# Mutating a nanobody against an HPt domain-containing protein

The target is an HPt domain-containing protein from Alphaproteobacteria.

Target sequence: MTDTAPAPLALLDRDHLNAMTGGDQSLAVEVIEIFRHQAEIWSRLLDPMADRSQWADAAHTLKGASLGIGALRLASICEKAERLGRGEATPSRTAAAVMLGDVKDTLGDTLEAVARAAYELASPGPKRSS

Starting nanobody, numbered sequentially along the chain: EVQLLESGGGEVQPGGSLRLSCAASGFTFSSSAMSWYRQAPGKQREWVSVITNGGYTAYAESVKGRFTISRDNAKNTLYLQMSSLRAEDTAVYYCAKDIPVGGVPLAYWGQGTLVTVKP

Predicted complex (target, then binder):
């Protein structure tokens, strides 16, 4: 019994974001900016040299924020980081550094996706000749 | 329904101390990270401090060593102990729950408490 591999998770599910904001462009831009700011705060706690409970807590919180805006790929990697930090065995510092590096790389990609979404919401396309 | 009620603001002399409280309800407080923000007149709201559900903290550089965030999960209450207060700390202070979608903007922010530092 072999399942078909799922499609890659989206960096940003815009249908989810639009549904939550009721299609209000101004509210969606505000939500994205709050997310970006909060992600910067939580990334300060994603330190593999700190206690694993610290970065597991940060990953837990970033997972919730990511799910809230539809950043599904970031939420998935944050869940993996949280599980690594809360497991019975203490991960090596190398394993923690690799996992938290992957979280931070995915966060960077996600922030680029939210920036594109904000740009597209705020900018009309080129005016068609009339 | 998320409710956050800040209190403890007031007028204080430079070098003084105040303790802010934030009473929380409508969510599982012990499972949520909590933050303080502030907004001075004519300025953008800025982050002050955060505490995770497990009690780990971070601070803005401008308040490090002077402010201490804490929580009491039994009382569903967030605190900010402010010491060595300066004129530039004058602001409305806001308690926030760190889940942006459900808290944008009214459900996850308190109404604020004013701190005024005067000579």
């Amino acid at each position: 019994m072999t399942d078909t591999a799922p499609a890659p998770l989206a960096l940003l599910d815009r249908d989810h974001l639009n549904a939550m904001t009721g299609g209000d462009q101004s509210l969606a831009v505000e939500v994205i900016e709050i997310f970006r700011h909060q992600a910067e705060i939580w990334s300060r706690l994603l330190d593999p040299m700190a206690d694993r409970s610290q970065w597991a807590d940060a990953a837990h919180t970033l997972k919730g924020a990511s799910l809230g805006i539809g950043a599904l790929r970031l939420a998935s990697i944050c869940e993996k980081a949280e599980r690594l930090g809360r497991g019975e065995a203490t991960p090596s510092r190398t394993a923690a550094a690799v996992m938290l590096g992957d979280v931070k790389d995915t966060l960077g990609d996600t922030l680029e996706a939210v920036a594109r979404a904000a740009y597209e919401l705020a900018s009309p396309g080129p005016k068609r000749s009339s | 329904e998320v409710q956050l009620l800040e209190s403890g603001g007031g007028e204080v002399q430079p070098g003084g101390s105040l303790r802010l409280s934030c009473a929380a309800s409508g969510f599982t407080f012990s499972s949520s990270a909590m933050s303080w923000y502030r907004q001075a007149p004519g300025k953008q709201r800025e982050w002050v401090s955060v505490i995770t559900n497990g009690g780990y903290t971070a601070y803005a550089e401008s308040v490090k060593g002077r402010f201490t965030i804490s929580r009491d999960n039994a009382k569903n209450t967030l605190y900010l102990q402010m010491s060595s207060l300066r004129a530039e700390d004058t602001a409305v202070y806001y308690c926030a729950k760190d889940i942006p979608v459900g808290g944008v903007p009214l459900a996850y922010w308190g109404q604020g408490t004013l701190v005024t530092v005067k000579p």

The structures and binding effects described here are computed predictions, and experiments might show something different.

## Step 1: T57D and D98G

With T57D in CDR2 and D98G in CDR3, predicted binding is reduced. The binder's T57 only grazes target L45, whereas its D98 hydrogen-bonds to target Q38 and rests against W42. The variant cannot be placed reliably on the target, so its new contacts are unknown. Glycine removes the hydrogen-bonding side chain and may loosen the loop, though the added charge near L45 could also matter. The starting design remains the current lead.

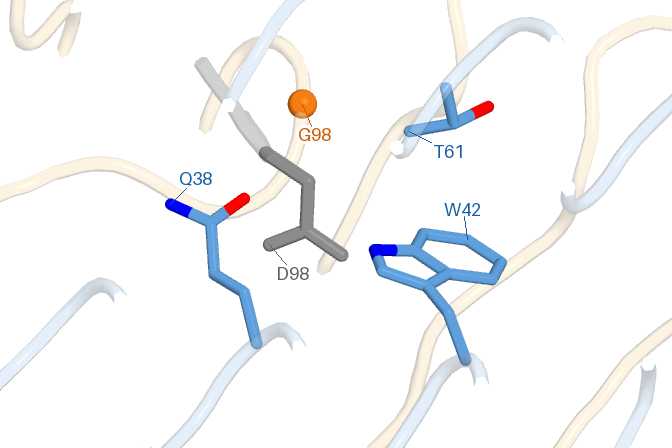
D98G is shown with the old side chain in gray, the new residue in orange, and target Q38, W42 and T61 in blue. Each close-up shows one of several predicted models, with close polar atoms joined by dashes; the text follows the consensus of the predictions, so the two can differ.

## Step 2: T52S and P105L

The design carrying T52S and P105L is expected to be a much stronger binder. In CDR2, S52 keeps threonine's hydrogen bond to target D57 and also touches W42, perhaps because losing a methyl group allows a closer fit. In CDR3, P105 brushes target L27 and E30, while L105 finds no consistent partner.

Elsewhere, the backbone of binder S31 gains a hydrogen bond to target H60. Binder W47 loses contact with target H37, and binder Y56 loses its hydrogen bond to target D51. Neither mutation can be credited alone, and both enter the current lead.

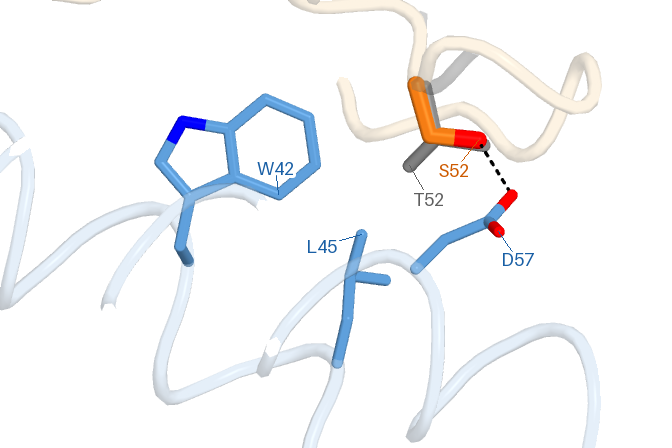
T52S is shown with target W42, L45 and D57.

## Step 3: N53F, Y56H and D98F

Combining N53F, Y56H and D98F makes predicted binding far weaker. In the current lead, N53 lightly touches target D57, H60 and R86, and Y56 lies against target D51, S53 and Q54. Binder D98 contacts target Q38 and now hydrogen-bonds to W42. The mutations put bulky rings at two polar positions and shrink an existing ring, but without a dependable model of the complex the cause stays open.

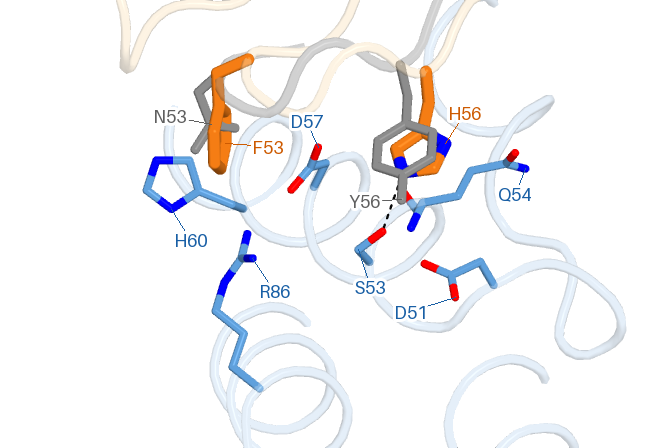
Y56H and N53F appear beside target D51, S53, Q54, D57, H60 and R86.

## Step 4: V104L

V104L alone greatly reduces predicted binding. V104, in CDR3, has no persistent contact with the target, and the leucine variant has no well-defined bound position, so contacts do not explain the loss. Valine branches close to the backbone and restricts its shape, which may help organize this loop. V104 stays.

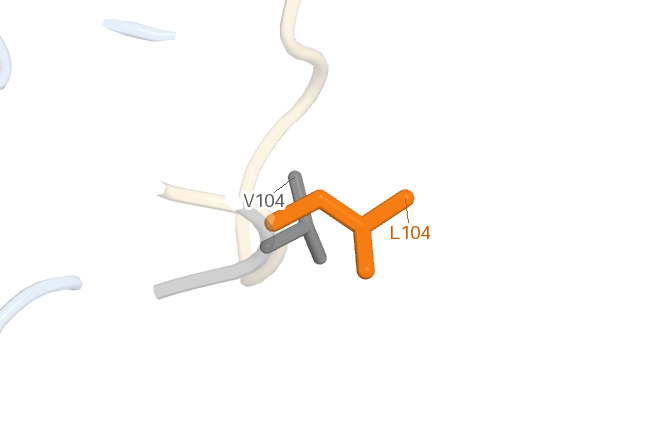
V104L is shown with no target residue near enough to draw.

## Step 5: Y56H, D98F and V104L

Predicted binding is much weaker with Y56H, D98F and V104L together. The binder gives up the tyrosine lying against target D51, S53 and Q54, along with the aspartate that hydrogen-bonds to W42. No trustworthy arrangement shows what replaces them. Since V104L is harmful alone, this result says little about the other two mutations.

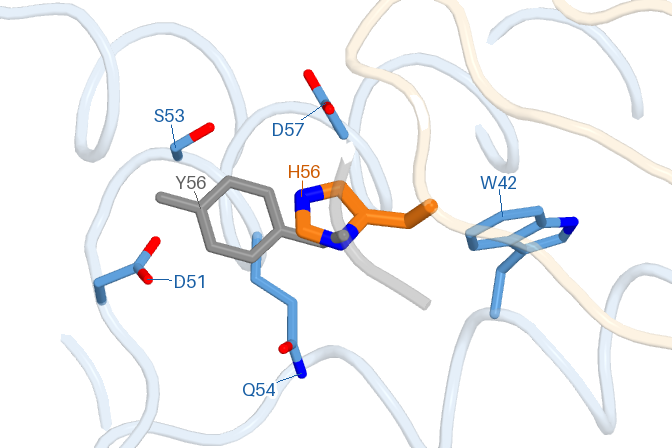
Y56H is shown among target W42, D51, S53, Q54 and D57.

## Step 6: N53F and A58S

The CDR2 pair N53F and A58S is expected to give a far weaker binder. Both original residues make only glancing contact, N53 with target D57, H60 and R86, and A58 with target L45. The variant's placement is uncertain. Phenylalanine may be too bulky, or serine's hydroxyl may be poorly satisfied beside a nonpolar leucine.

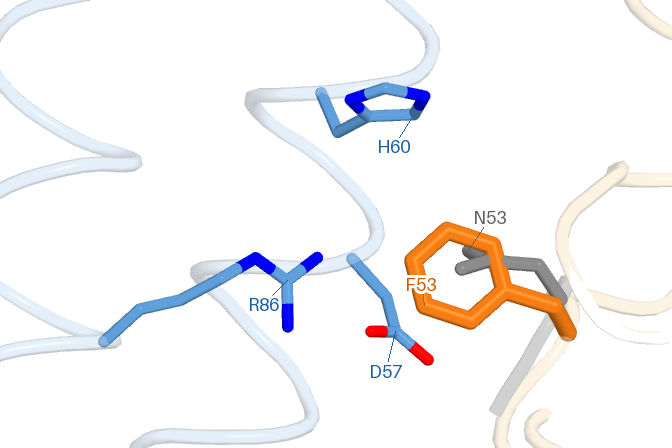
N53F is shown with target D57, H60 and R86.

## Step 7: Y56H, D98F and P100V

When Y56H and D98F come with P100V, predicted binding is sharply reduced. Besides altering the residues facing target Q54 and Q38, this removes a CDR3 proline that leans on target I34. Proline's ring constrains the backbone, so valine could cost both that contact and the loop's shape, although no reliable complex is available to check this.

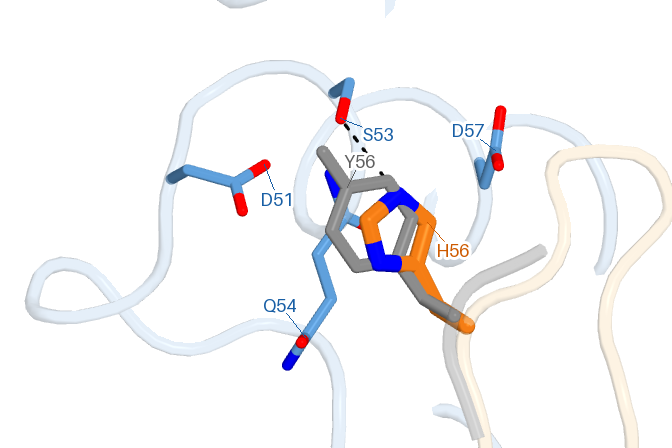
Y56H appears with target D51, S53, Q54 and D57.

## Step 8: S52T, D98P and G102S

S52T, D98P and G102S leave predicted binding much weaker. In the current lead, S52 engages target W42 and D57, D98 hydrogen-bonds to W42, and G102 skims target M20 and V31. The variant has no convincing bound structure. Adding proline and removing glycine both narrow the shapes open to CDR3, which may exclude the one that fits.

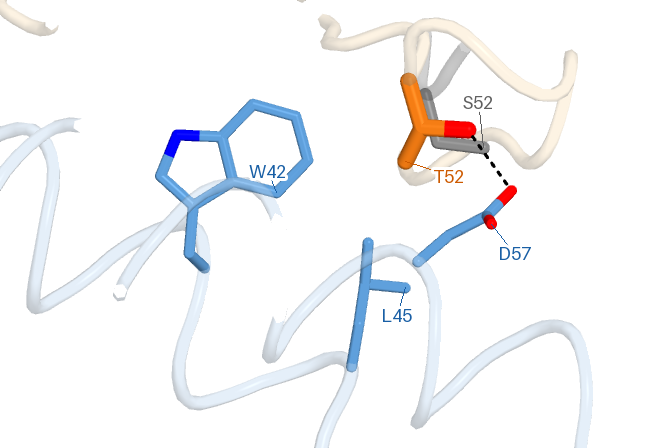
S52T is shown beside target W42, L45 and D57.

## Step 9: S31K, Y59F and G102L

A nanobody with S31K, Y59F and G102L is expected to be a much weaker binder. S31, in CDR1, bonds to target H60 through its backbone. Binder Y59 only brushes target R44, as G102 does M20 and V31. Large side chains at 31 and 102 might prevent a close approach, but the new contacts cannot be established. The step 2 design is still the current lead.

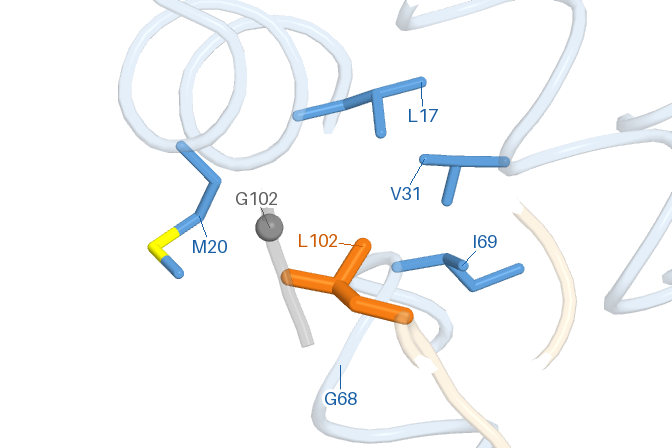
G102L, with the variant laid onto the earlier design's pose, is shown near target L17, M20, V31, G68 and I69.

## Step 10: S52T, N53F and G102R

Predicted binding is greatly reduced by S52T, N53F and G102R. T52 keeps the hydrogen bond to target D57 but loses serine's contact with W42. F53 sits more fully against target D57 and H60 than asparagine does, while R102 loses glycine's light touch on M20 and V31 and finds no stable partner.

The hydrogen bond from binder Y56 to target D51 returns, and the one from binder S31 to target H60 disappears. This reverses changes seen in step 2, suggesting that residue 52 influences how the nanobody sits. Added contact at one position, as at F53, does not guarantee a better design.

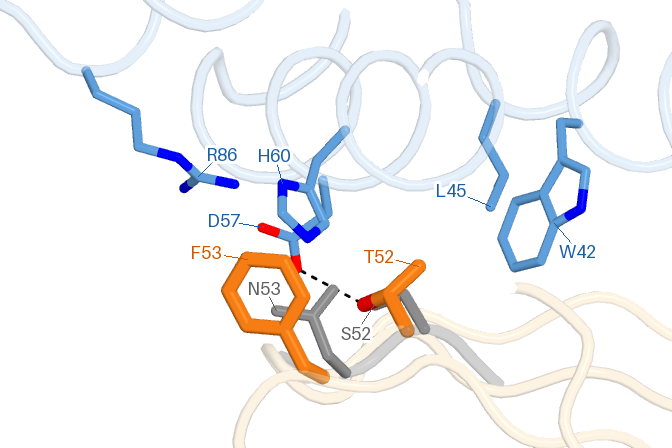
S52T and N53F are shown with target W42, L45, D57, H60 and R86.

## Step 11: Y56H, D98F and I99A

With Y56H, D98F and I99A, predicted binding is improved. H56 gives up tyrosine's contact with target D51 but stays against S53 and Q54, hydrogen-bonding to S53 and to the backbone of Q54. Its small polar ring seems well suited to these partners. F98 loses the hydrogen bond to target W42, keeps contact with Q38 and reaches the nonpolar I34.

A99 gives up isoleucine's contacts with target T61 and A65. Meanwhile, binder V104 meets target M20, and binder L105 meets F35 and A65, although the bond from binder S31 to target H60 is lost.

Y56H and D98F also appear in steps 3, 5 and 7, each time with a different third mutation. Trimming I99 may make room for L105 near A65, or those other companions may simply be harmful. The pair is never tested alone, so all three mutations share the credit and join the current lead.

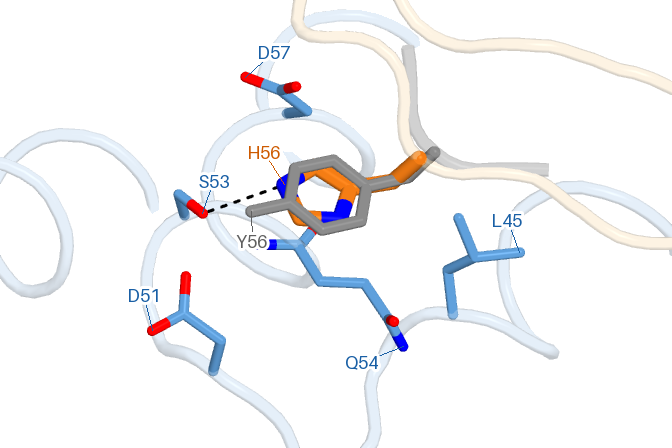
Y56H is shown with target L45, D51, S53, Q54 and D57.

## Step 12: I51W and H56Q

Introducing I51W and H56Q into CDR2 makes predicted binding far weaker. I51 has only marginal contact with target W42, while H56 hydrogen-bonds to target S53 and Q54. The model cannot settle on a placement for the variant. Flexible glutamine may not reproduce histidine's geometry, and tryptophan may disturb a position that usually faces a nanobody's core.

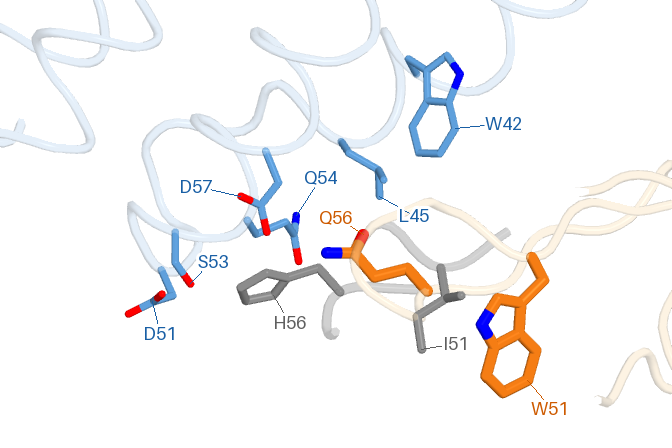
H56Q and I51W appear with target W42, L45, D51, S53, Q54 and D57.

## Step 13: V50W, H56T and G103T

V50W, H56T and G103T together reduce predicted binding severely. All three replace interface residues: V50 nestles against target I41 and W42, H56 bonds to S53 and Q54, and the G103 backbone bonds to target H16. The new geometry is unresolved. Tryptophan could crowd the surface, threonine at 56 could fall short of its partners, and threonine at 103 could strain the loop.

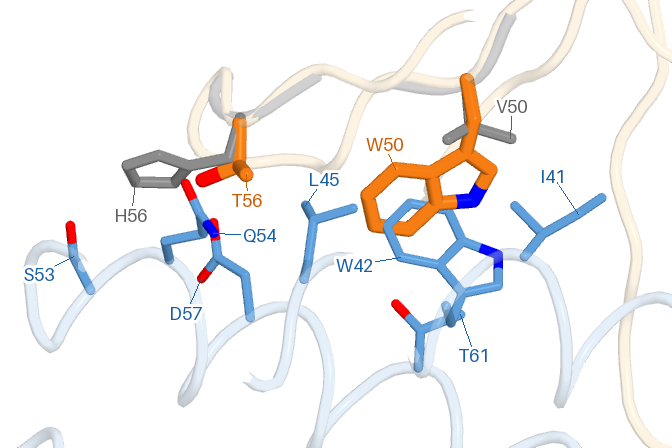
V50W and H56T, overlaid on the earlier design's pose, are shown with target I41, W42, L45, S53, Q54, D57 and T61.

## Step 14: V50W and F98L

The variant with V50W and F98L is expected to be a far weaker binder. It enlarges the valine facing target I41 and W42 and removes the ring lying against I34 and Q38. Again, no credible complex emerges. Both V50W variants fare badly, which is consistent with limited room there, but neither isolates that mutation.

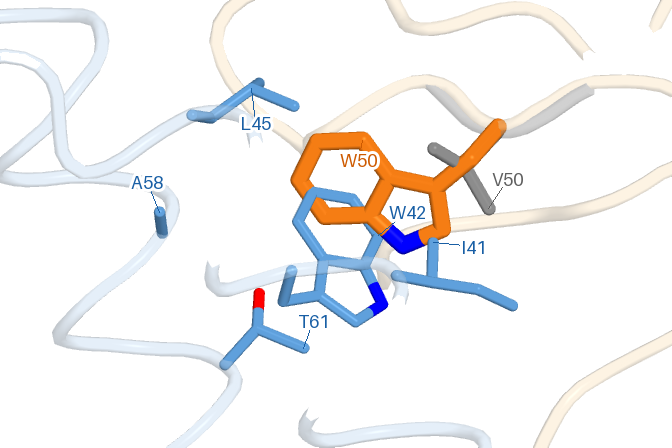
V50W, superimposed on the earlier design's pose, is shown with target I41, W42, L45, A58 and T61.

## Step 15: N53L

On its own, N53L makes predicted binding stronger. Asparagine only grazes target D57 and H60, whereas leucine fits against both. Even polar residues offer packing surface, such as the face of a histidine ring, and leucine probably exploits it. Phenylalanine reaches the same residues in step 10, but it is tested only alongside other mutations in an earlier lead, so its poor results do not prove a size limit. N53L joins the current lead.

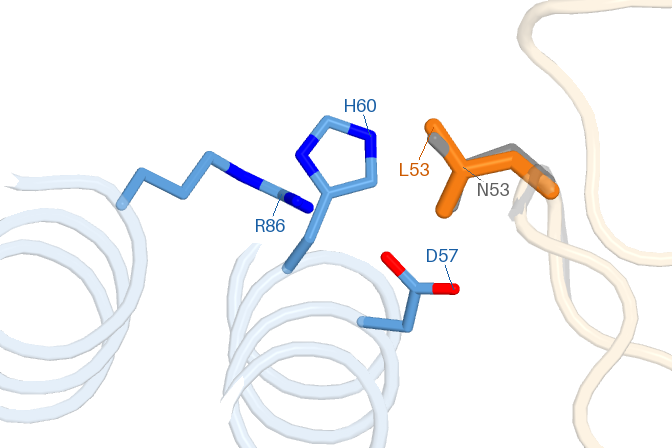
N53L is shown beside target D57, H60 and R86.

## Step 16: F98D and L105H

After F98D and L105H, predicted binding is much weaker. In the current lead, F98 touches target I34 and Q38. L105 by now sits among target I34, F35, A65, G68 and I69, with a hydrogen bond between its backbone and that of G68. The variant cannot be positioned with confidence, but charged or polar side chains plausibly suit this largely nonpolar patch poorly. Neither mutation is kept.

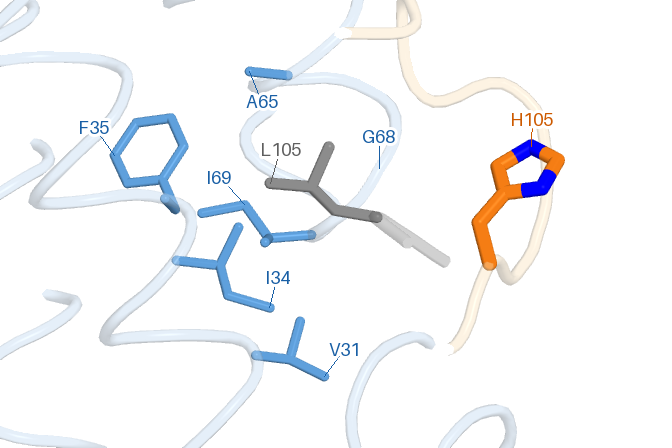
L105H, placed on the earlier design's pose, is shown with target V31, I34, F35, A65, G68 and I69.

## The resulting design

The best design comes from step 15 and carries T52S, N53L, Y56H, D98F, I99A and P105L. Its predicted binding is far stronger than that of the starting nanobody, and its interface is modelled with confidence.

Final sequence: EVQLLESGGGEVQPGGSLRLSCAASGFTFSSSAMSWYRQAPGKQREWVSVISLGGHTAYAESVKGRFTISRDNAKNTLYLQMSSLRAEDTAVYYCAKFAPVGGVLLAYWGQGTLVTVKP

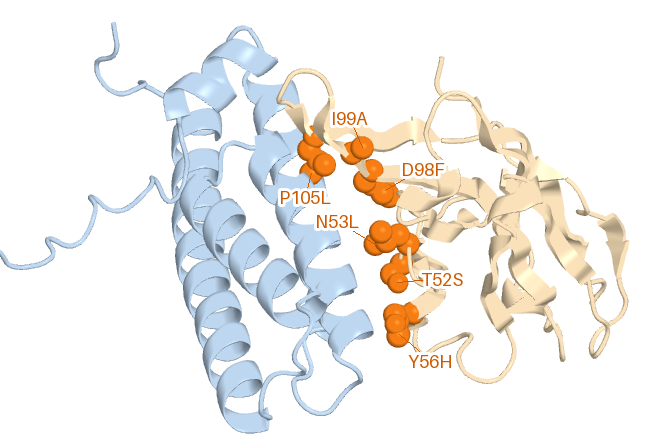
The whole final complex shows the target in pale blue and the binder in pale orange, with side chains that differ from the start as orange spheres.

## What this target wants from a binder

In CDR2, the predictions favor compact polar groups beside nonpolar packing. Binder S52 and the G54 backbone hydrogen-bond to target D57, H56 bonds to target S53 and Q54, and L53 covers D57 and H60. Nearby, the binder's small A33, V50 and A58, together with framework W47, meet the target surface formed by I41, W42, R44 and L45. Framework Y37 adds hydrogen bonds to target H37 and Q38.

In CDR3, they favor hydrophobic side chains: F98 against target I34 and Q38, V104 against M20 and V31, and L105 in the patch around F35, A65 and I69. These come with a small A99, a P100 resting on target G64, and a G103 whose backbone bonds to target H16.

The clearest change to avoid is V104L, which is harmful alone in the lead where it is tested. Combined mutations also argue, less directly, against tryptophan at 50 or 51, replacing the glycines at 102 and 103, and making 98 and 105 polar together. Context matters throughout, since H56 and F98 accompany stronger predicted binding here only when position 99 is alanine.